# Antibody variants against a DUF1653 domain-containing protein

The target was a DUF1653 domain-containing protein from Pseudomonadota: MVRYRHYKGGIYELVCEATLESDPTVTMIVYKAANGTIWTRPASVFFELVEVDGATVPRFAPINQALPATGI

The starting antibody Fv, numbered sequentially along each chain: VH: QVQLVQSGAEVKKPGASVKVSCKAFGYTFTSHRMHWVRQAPGQGLEWVGWILPARDYANYAQKFQGRVTMTRDTSISTAYMELSRLRSDDTAVYYCARQNRVLLALDIWGQGTMVTVSS VL: DIQMTQSPSSVSASVGDRVTIACRASESVYPVVNWYQQRPGKAPQLLIYATSNLQSGVPSRFSGSGSGTDFTLTINSLQPEDFATYYCQQRDDAHWTFGGGTKLEIK

Predicted starting complex, target first:
């Protein structure tokens, strides 16, 4: 699955992008927290840069996904 | 197997219009935006626009506003791109491509349709 | 519209070399980039999504990195089948933009 790290450390799974019905040029990001709750934000907010301790970082940064080892 | 199959090559005169089709197989056509991307001979990729098939809503690159129309027929899972008032610099291969809603990228591409505009 | 500047426009390298391709966006709307590979006479194929994630079937010698406006694609041990043109791509909600492309020629 595609996962993102929030700048405060939490790991979220990207569920999908969705179209805002009232304005189809607006993309919503649908994402799931580790506790299973599902959230949405405009993509512009999801991907925005934030300032943390003098550094500019993404609000949500993509995480490289490695295939799990299957040598059981 | 997910695939996009496009209509055959077209030869047009300047001032004419062309309509290219793109038929989707193996996925729910209305669940994904469809993009059109063109490539002039020896040149790079140029985004033309996308259509949202569920609503017949389209969004175009500024360069093509007023000349391009994107439509679809959901009963046959087919997207269309029509380009009017053709010029010689519209000569290109026109690709359709599916937007993946999880990867946020164009994951499936059609084979391309060559449109030649000759004076 | 976002402008994507890709460099170099072409590169000539030997099998086994490490090649790095750069892409710069004019603004940081979505700080993620996709990469596509296009072999001669073929349609483009998705190579890397969300800056650094390999599409299924892409060899591990490919990697992507970057943030903000500056992104790179790296091939670590170039193979003959990597002869192709590479495109970066960025988007906002409504508009998508490709870089100008980098043609990789194998000596």
């Amino acid at each position: 699955m595609v996962r993102y790290r929030h700048y405060k450390g939490g790991i979220y799974e990207l569920v999908c992008e969705a179209t805002l019905e009232s304005d189809p040029t607006v993309t919503m990001i649908v994402y799931k927290a580790a506790n299973g709750t599902i959230w949405t934000r405009p993509a512009s907010v999801f991907f925005e840069l934030v300032e943390v301790d003098g550094a500019t970082v993404p609000r949500f940064a993509p995480i490289n996904q490695a295939l799990p080892a299957t040598g059981i | 197997q997910v695939q996009l199959v496009q209509s055959g090559a077209e030869v047009k005169k300047p001032g004419a219009s062309v309509k290219v089709s793109c038929k989707a197989f193996g996925y729910t056509f209305t669940s994904h935006r469809m993009h059109w991307v063109r490539q002039a001979p020896g040149q790079g990729l140029e985004w033309v626009g996308w259509i949202l098939p569920a609503r017949d809503y389209a969004n175009y690159a500024q360069k093509f506003q007023g000349r391009v129309t994107m439509t679809r027929d959901t009963s046959i899972s087919t997207a269309y791109m029509e380009l009017s008032r053709l010029r010689s610099d519209d000569t290109a291969v026109y690709y359709c491509a599916r937007q993946n809603r999880v990867l946020l990228a164009l994951d499936i591409w059609g084979q391309g349709t060559m449109v030649t505009v000759s004076s | 519209d976002i402008q994507m500047t890709q460099s170099p426009s072409s590169v000539s390298a030997s099998v086994g070399d490490r090649v790095t391709i750069a892409c710069r966006a004019s603004e940081s709307v979505y700080p993620v980039v996709n990469w596509y590979q296009q072999r001669p006479g073929k349609a483009p194929q998705l190579l890397i999504y969300a800056t650094s994630n390999l599409q299924s079937g892409v060899p591990s010698r490919f990697s992507g990195s970057g943030s903000g406006t500056d992104f790179t694609l790296t091939i670590n041990s170039l193979q003959p089948e990597d002869f192709a043109t590479y495109y970066c791509q960025q988007r906002d909600d409504a508009h998508w933009t490709f870089g100008g492309g980098t043609k990789l020629e194998i000596k």

All structures and binding outcomes here were computed, not measured.

## 1. Heavy Leu103 to Ile

The first mutation changed heavy Leu103, a CDR-H3 residue that only grazed target Val2. The variant was predicted to bind worse than the starting design, which remained the baseline. Ile grazed Val2 too, so the contacts did not explain the loss.

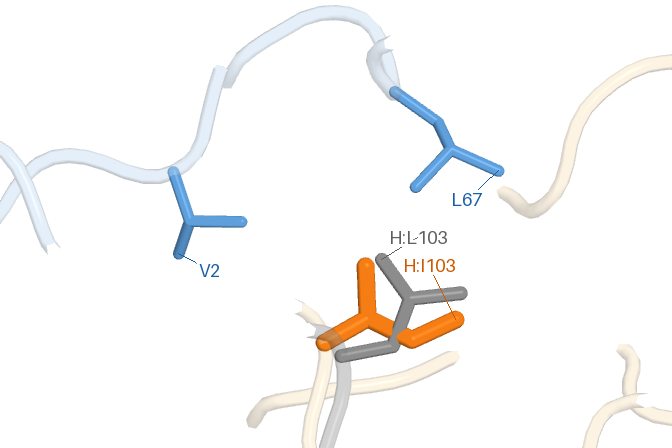
Heavy Leu103 to Ile near target Val2 and Leu67, with the old side chain gray, the new one orange and target residues blue. The close-ups each come from a single predicted structure, whose polar contacts are dashed; a bond that most other predictions lack is treated as absent in the text.

## 2. Heavy Arg33 to Phe; light Val29 to Ile and Tyr30 to Arg

Heavy Arg33 had hydrogen-bonded to target Thr19 and the Pro24 backbone. Light Tyr30 had rested against Ala43 and Phe47 on a target helix, with light Val29 brushing Phe47. Computed binding went down sharply. The variant could not be placed reliably on the target. Losing Arg's hydrogen bonds or Tyr's aromatic packing could each have contributed.

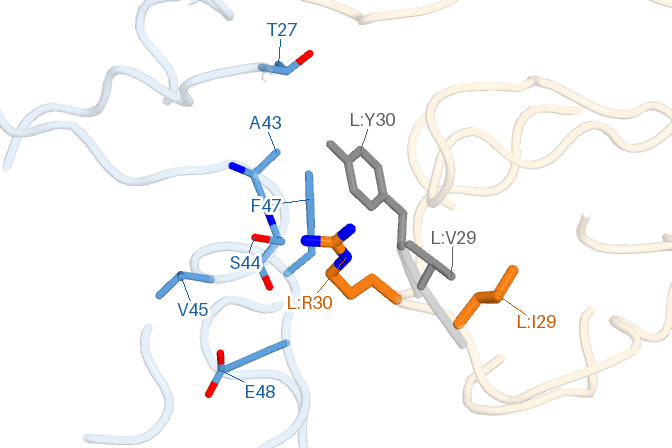
Light Tyr30 to Arg and Val29 to Ile, overlaid on the baseline pose, near target Ala43, Ser44 and Phe47.

## 3. Heavy Val102 to Ile and Leu103 to Trp; light Ser52 to Tyr

All three mutations added bulk. Heavy Val102 had contacted target Cys16, heavy Leu103 had skimmed target Val2, and light Ser52 had met target Asn64. The variant came out far behind in the prediction, with no dependable binding geometry. Crowding was a plausible cause, though no single mutation could be blamed.

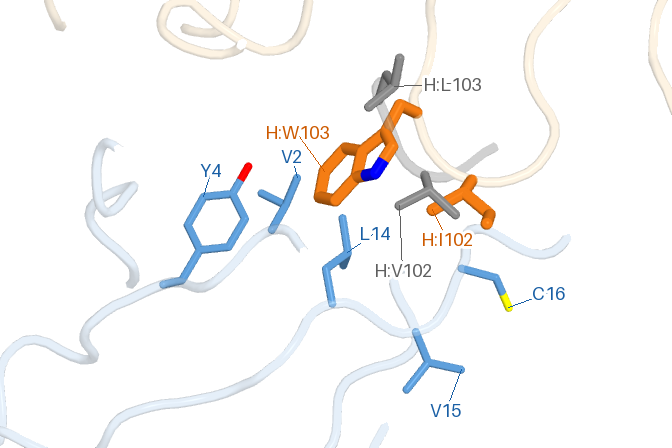
Heavy Val102 to Ile and Leu103 to Trp, with target Val2, Tyr4, Leu14, Val15 and Cys16.

## 4. Heavy Tyr57 to Ser

In CDR-H2, heavy Tyr57 had lain against Pro24 and Thr25 in a target loop. With Ser there, predicted binding was reduced. The short side chain scarcely reached Pro24 and no longer met Thr25. Aromatic rings stack well against proline, so losing that broad surface probably explained the decline.

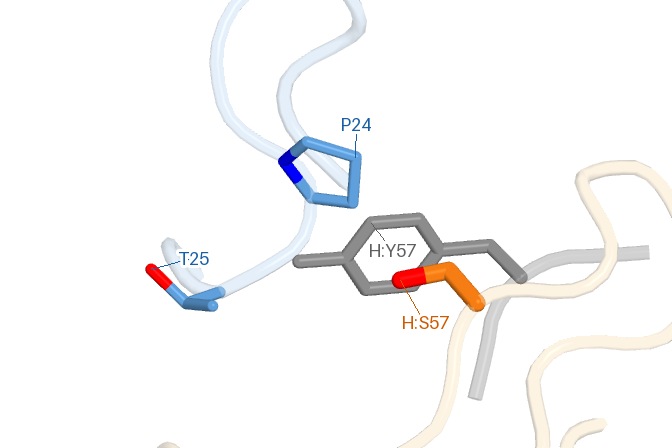
Heavy Tyr57 to Ser beside target Pro24 and Thr25.

## 5. Heavy Arg33 to Ile and Leu52 to Gln; light Arg91 to Lys

Heavy Arg33 had donated hydrogen bonds to target Thr19 and the Pro24 backbone, while heavy Leu52 leaned on Thr19. Light Arg91 had formed a salt bridge with target Glu17. The modelled interface deteriorated severely, leaving new contacts uncertain. Ile's side chain could not hydrogen-bond, and Lys kept Arg's charge without its forked geometry, so both polar anchors may have suffered.

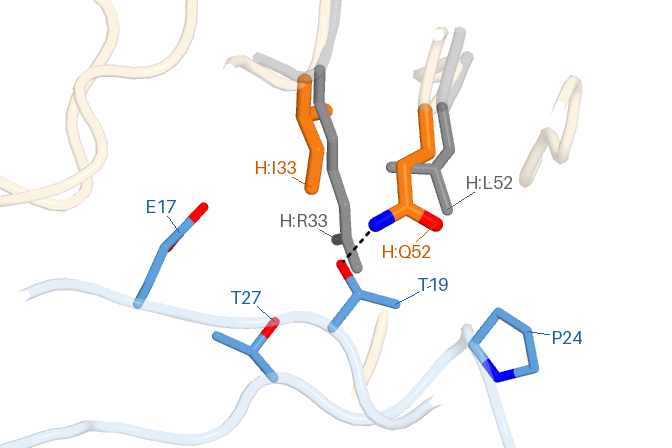
Heavy Arg33 to Ile and Leu52 to Gln, with target Glu17, Thr19, Pro24 and Thr27.

## 6. Heavy Arg101 to Ile; light Tyr30 to Phe and Asn53 to Gln

Heavy Arg101 had shared a backbone-to-backbone hydrogen bond with target Glu17. Light Tyr30 had covered target Ala43 and Phe47, and light Asn53 had hydrogen-bonded to the target's Gln65 backbone. This variant came out behind in the prediction.

Heavy Ile101 preserved the backbone bond and light Phe30 the helix packing, but light Gln53 made only glancing contacts. Target Thr27 gained a hydrogen bond from light Arg91 and lost packing with light Asp93. These mixed changes pointed to no single cause.

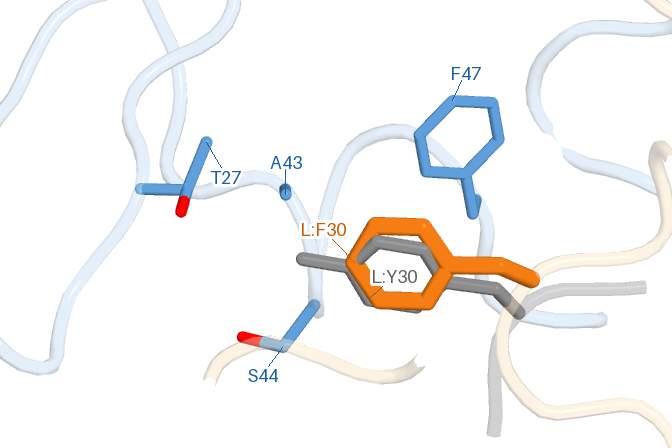
Light Tyr30 to Phe near target Thr27, Ala43, Ser44 and Phe47.

## 7. Heavy Tyr57 to Phe

This mutation removed just the hydroxyl from the ring lying against target Pro24 and Thr25. Predicted binding was essentially unchanged, and the baseline kept Tyr. Phe held both contacts. Together with the Ser variant, this suggested that the ring mattered and its hydroxyl was dispensable.

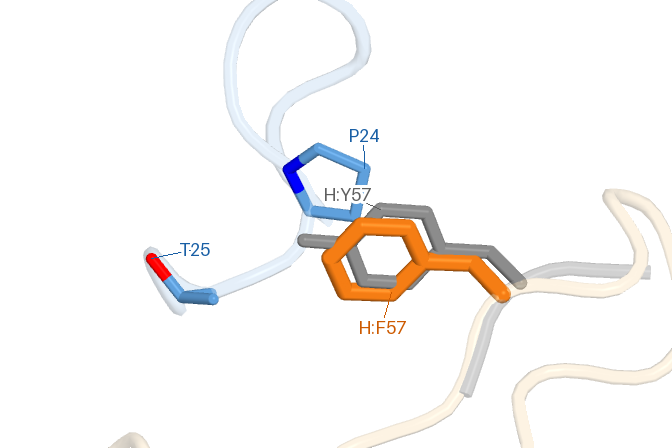
Heavy Tyr57 to Phe beside target Pro24 and Thr25.

## 8. Heavy Leu52 to Trp; light Arg91 to Asn

Heavy Leu52 had sat against target Thr19, and light Arg91 had paired with the charge of target Glu17. The variant was predicted to bind far worse, and its placement was unreliable. Neutral Asn could not form the salt bridge, while Trp may have been too large for the space beside Thr19.

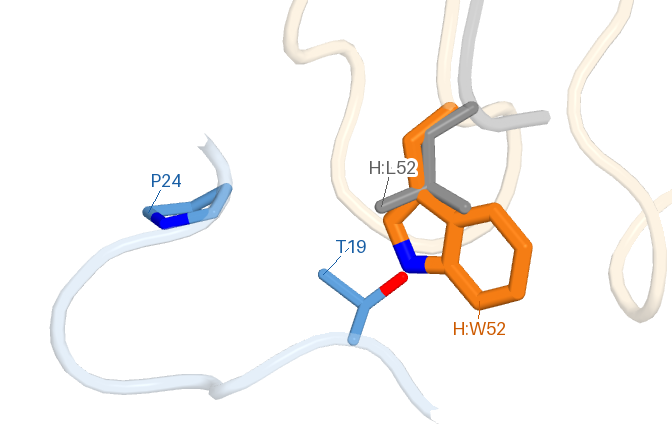
Heavy Leu52 to Trp near target Thr19 and Pro24.

## 9. Heavy Gln99 to Tyr and Val102 to Phe; light Ser52 to His

Heavy Gln99 had hydrogen-bonded to target Glu17, with heavy Val102 against target Cys16 and light Ser52 against target Asn64. Computed binding stayed about level, and the mutations were not kept. Each new ring retained its predecessor's partner, and heavy Tyr99 both bonded to and pressed against Glu17. Light Asp93 lost its hydrogen bond to the target's Thr27 backbone. Larger residues apparently fitted here, although gains and losses may have cancelled.

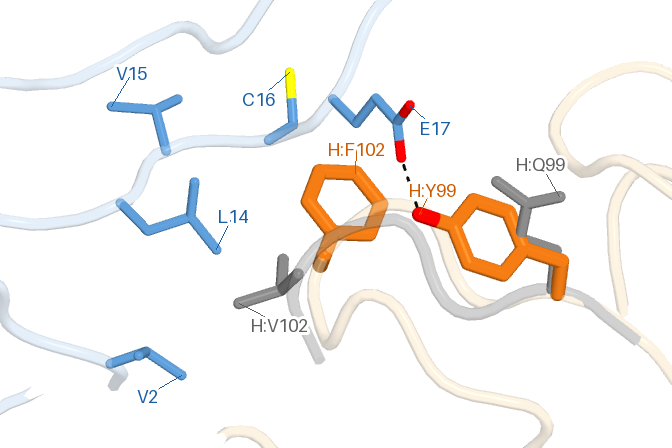
Heavy Val102 to Phe and Gln99 to Tyr, with target Val2 and Leu14 through Glu17.

## 10. Light Val32 to Leu

In CDR-L1, light Val32 had touched target Phe47 and Pro62. The modelled interface improved with Leu, and this variant became the baseline.

Leu kept only the Phe47 contact. Elsewhere, the light Asp93 backbone gained a hydrogen bond to target Thr27 and light Ala94 met target Thr25, while light Asn53 lost its bond to target Gln65. The longer hydrophobic side chain may have seated the light chain more favorably against Phe47.

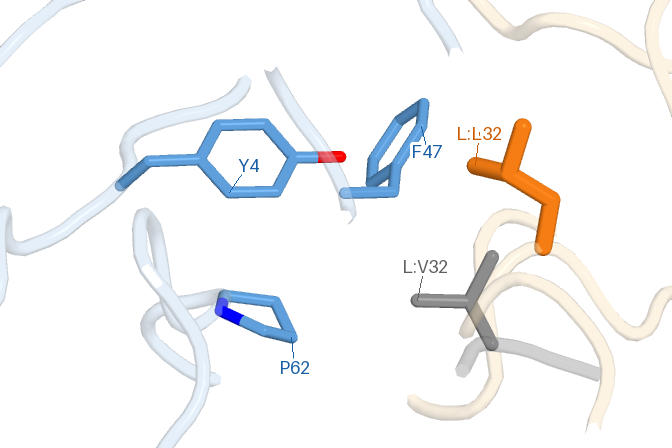
Light Val32 to Leu among target Tyr4, Phe47 and Pro62.

## 11. Heavy Tyr57 to Phe; light Asp93 to Ser

Heavy Tyr57 had covered target Pro24 and Thr25, while light Asp93 had hydrogen-bonded to target Thr27 through both backbone and side chain. The pair came out ahead in the prediction, and both mutations were carried forward.

Heavy Phe57 kept the ring's contacts. Light Ser93 retained the bond from its own backbone and nestled against target Val26 and Thr27, while light Tyr30 lost contact with target Ser44. Phe alone had been neutral on the earlier baseline, hinting that Ser contributed, but the contacts offered no clear reason.

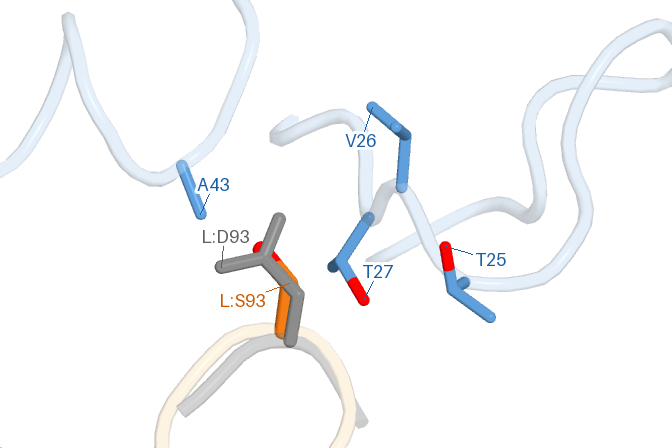
Light Asp93 to Ser near target Thr25, Val26, Thr27 and Ala43.

## 12. Light Ser28 to Ile, Asn53 to Leu and Ser93 to Asp

Light Ser28 had lacked a consistent partner, light Asn53 now only brushed target Val2, and light Ser93 had engaged target Val26 and Thr27. Computed binding went up, and all three mutations entered the baseline.

Light Leu53 settled against target Pro62 and Asn64, light Asp93 restored the bond to the target's Thr27 backbone, and light Ile28 grazed target Leu49. Among other shifts, heavy Leu104 traded target Leu14 for Phe47, light Tyr30 regained target Ser44, and light Ser52 lost a hydrogen bond to target Asn64. Nonpolar packing at Pro62 plausibly helped, but its effect was not isolated.

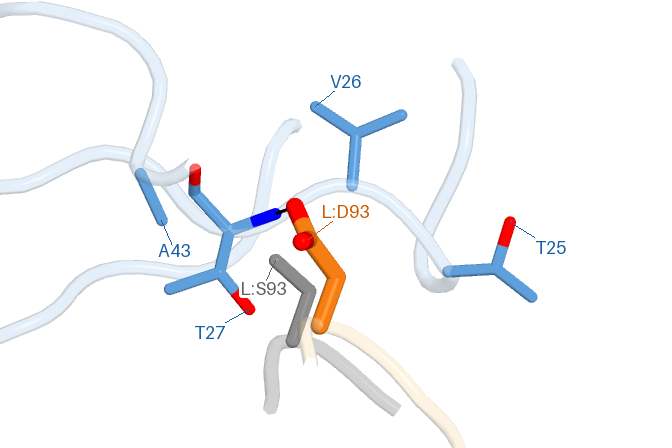
Light Ser93 to Asp near target Thr25, Val26, Thr27 and Ala43.

## 13. Heavy Leu52 to Gly and Val102 to Ile; light Tyr49 to Leu

Heavy Leu52 had only faint contact with target Thr19 and Pro24 by this stage. Heavy Val102 and the framework residue light Tyr49 both rested on target Val2. Predicted binding was greatly reduced, and no trustworthy arrangement emerged. Gly may have loosened CDR-H2, or the other mutations may have disturbed the fit around Val2.

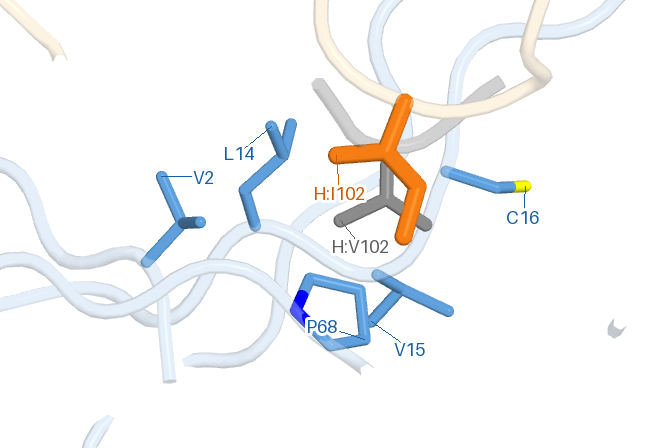
Heavy Val102 to Ile with target Val2, Leu14, Val15, Cys16 and Pro68.

## 14. Heavy Arg33 to Thr, Arg55 to Lys and Asn100 to Tyr

Heavy Arg33 had held target Thr19 and the Pro24 backbone through hydrogen bonds. Heavy Arg55 had bonded to the target's Glu21 backbone and leaned on Pro24, while heavy Asn100 hardly reached target Glu17. The variant fell far behind in the prediction, and its contacts could not be assigned. Shortening both arginines may have released the target loop, though the added Tyr could also have interfered.

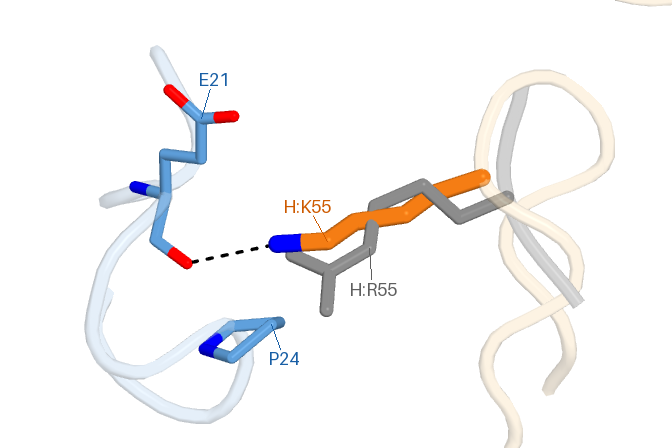
Heavy Arg55 to Lys beside target Glu21 and Pro24.

## 15. Heavy Leu104 to Thr; light Leu53 to Val

Heavy Leu104 had pressed against target Glu17 and Phe47, and light Leu53 against target Pro62 and Asn64. Computed binding dropped steeply.

Heavy Thr104 hydrogen-bonded to Glu17 but lost Phe47, and light Val53 merely skimmed target Val2. Heavy Val102 lost its packing with Val2, and light Asp93 lost its hydrogen bonds to target Thr27. The new polar bond apparently could not make up for the leucines' reach and nonpolar surface.

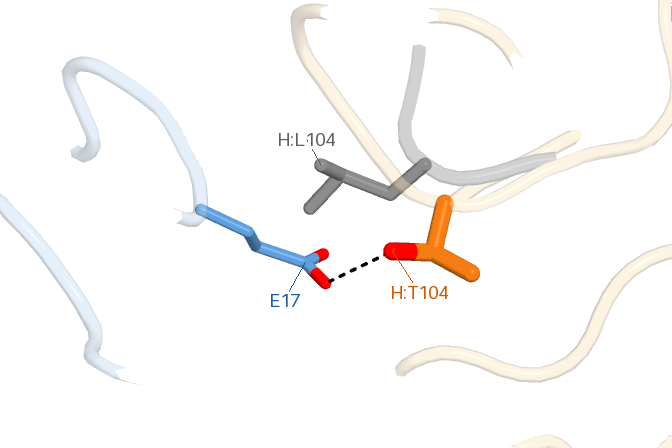
Heavy Leu104 to Thr beside target Glu17, with the baseline antibody overlaid on the variant's pose.

## 16. Heavy Gln99 to Asn; light Leu32 to Ala

Both mutations shortened a contacting side chain: heavy Gln99 had hydrogen-bonded to target Glu17, and light Leu32 had rested on target Phe47. The variant was predicted to bind worse. Both contacts survived, while light Ala50 met target Pro62 and light Ala94 left target Thr25. Thinner coverage of Phe47 would fit Leu's earlier advantage over Val, although Asn may have shared responsibility.

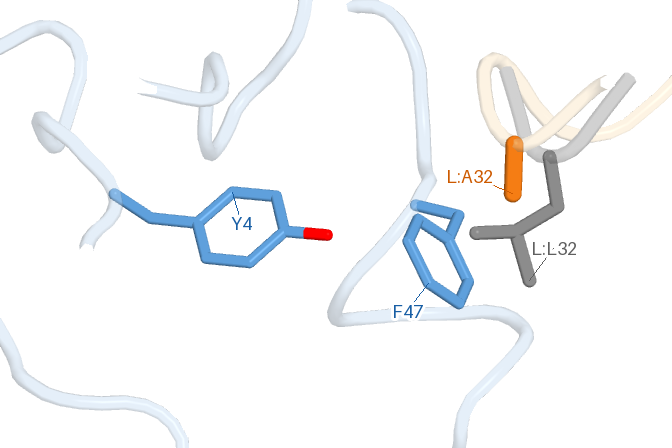
Light Leu32 to Ala near target Tyr4 and Phe47.

## What this target wants from a binder

Variant 12 was the best overall and was predicted to bind far better than the start. It carried heavy Tyr57 to Phe, plus light Ser28 to Ile, Val32 to Leu and Asn53 to Leu. Light position 93 had returned to Asp.

Its sequence: VH: QVQLVQSGAEVKKPGASVKVSCKAFGYTFTSHRMHWVRQAPGQGLEWVGWILPARDFANYAQKFQGRVTMTRDTSISTAYMELSRLRSDDTAVYYCARQNRVLLALDIWGQGTMVTVSS VL: DIQMTQSPSSVSASVGDRVTIACRASEIVYPLVNWYQQRPGKAPQLLIYATSLLQSGVPSRFSGSGSGTDFTLTINSLQPEDFATYYCQQRDDAHWTFGGGTKLEIK

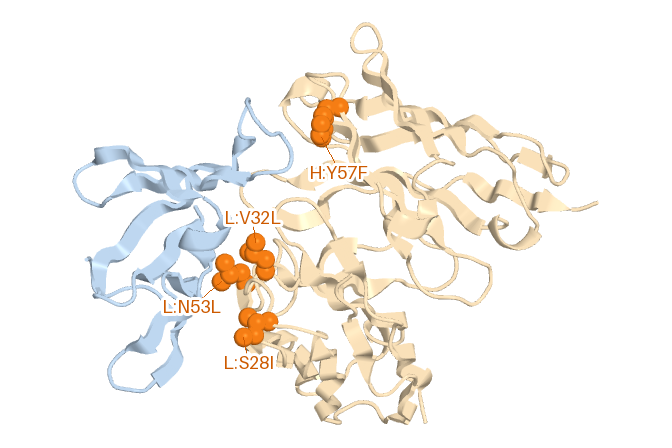
The whole final complex, with the target pale blue, the antibody pale orange and side chains differing from the start as orange spheres.

The predictions favored polar partners for the target strand bearing Glu17 and Thr19. Glu17 took a salt bridge from light Arg91 and hydrogen bonds from heavy Gln99 and the heavy Arg101 backbone. Heavy Arg33 reached Thr19 and, with heavy Arg55, the backbone of the adjoining target loop. Light position 93 bonded to target Thr27 as either Asp or Ser.

Around these bonds, the predictions favored well-fitted nonpolar surfaces: an aromatic ring at heavy 57 against target Pro24, and light Tyr30, light Leu32 and heavy Leu104 around target Phe47. Light Leu53 covered target Pro62, while heavy Val102 and light Tyr49 met target Val2. Single mutations directly supported the ring at heavy 57, Leu over Val at light 32, and Leu over Ile at heavy 103.

The predictions argued against shrinking the contacting leucines or giving up the ring at heavy 57. Every variant that replaced heavy Arg33, heavy Leu52 or light Arg91 was also predicted to bind far worse. Those mutations always came in combinations, so their individual costs remained unknown, but keeping all three residues was the cautious reading.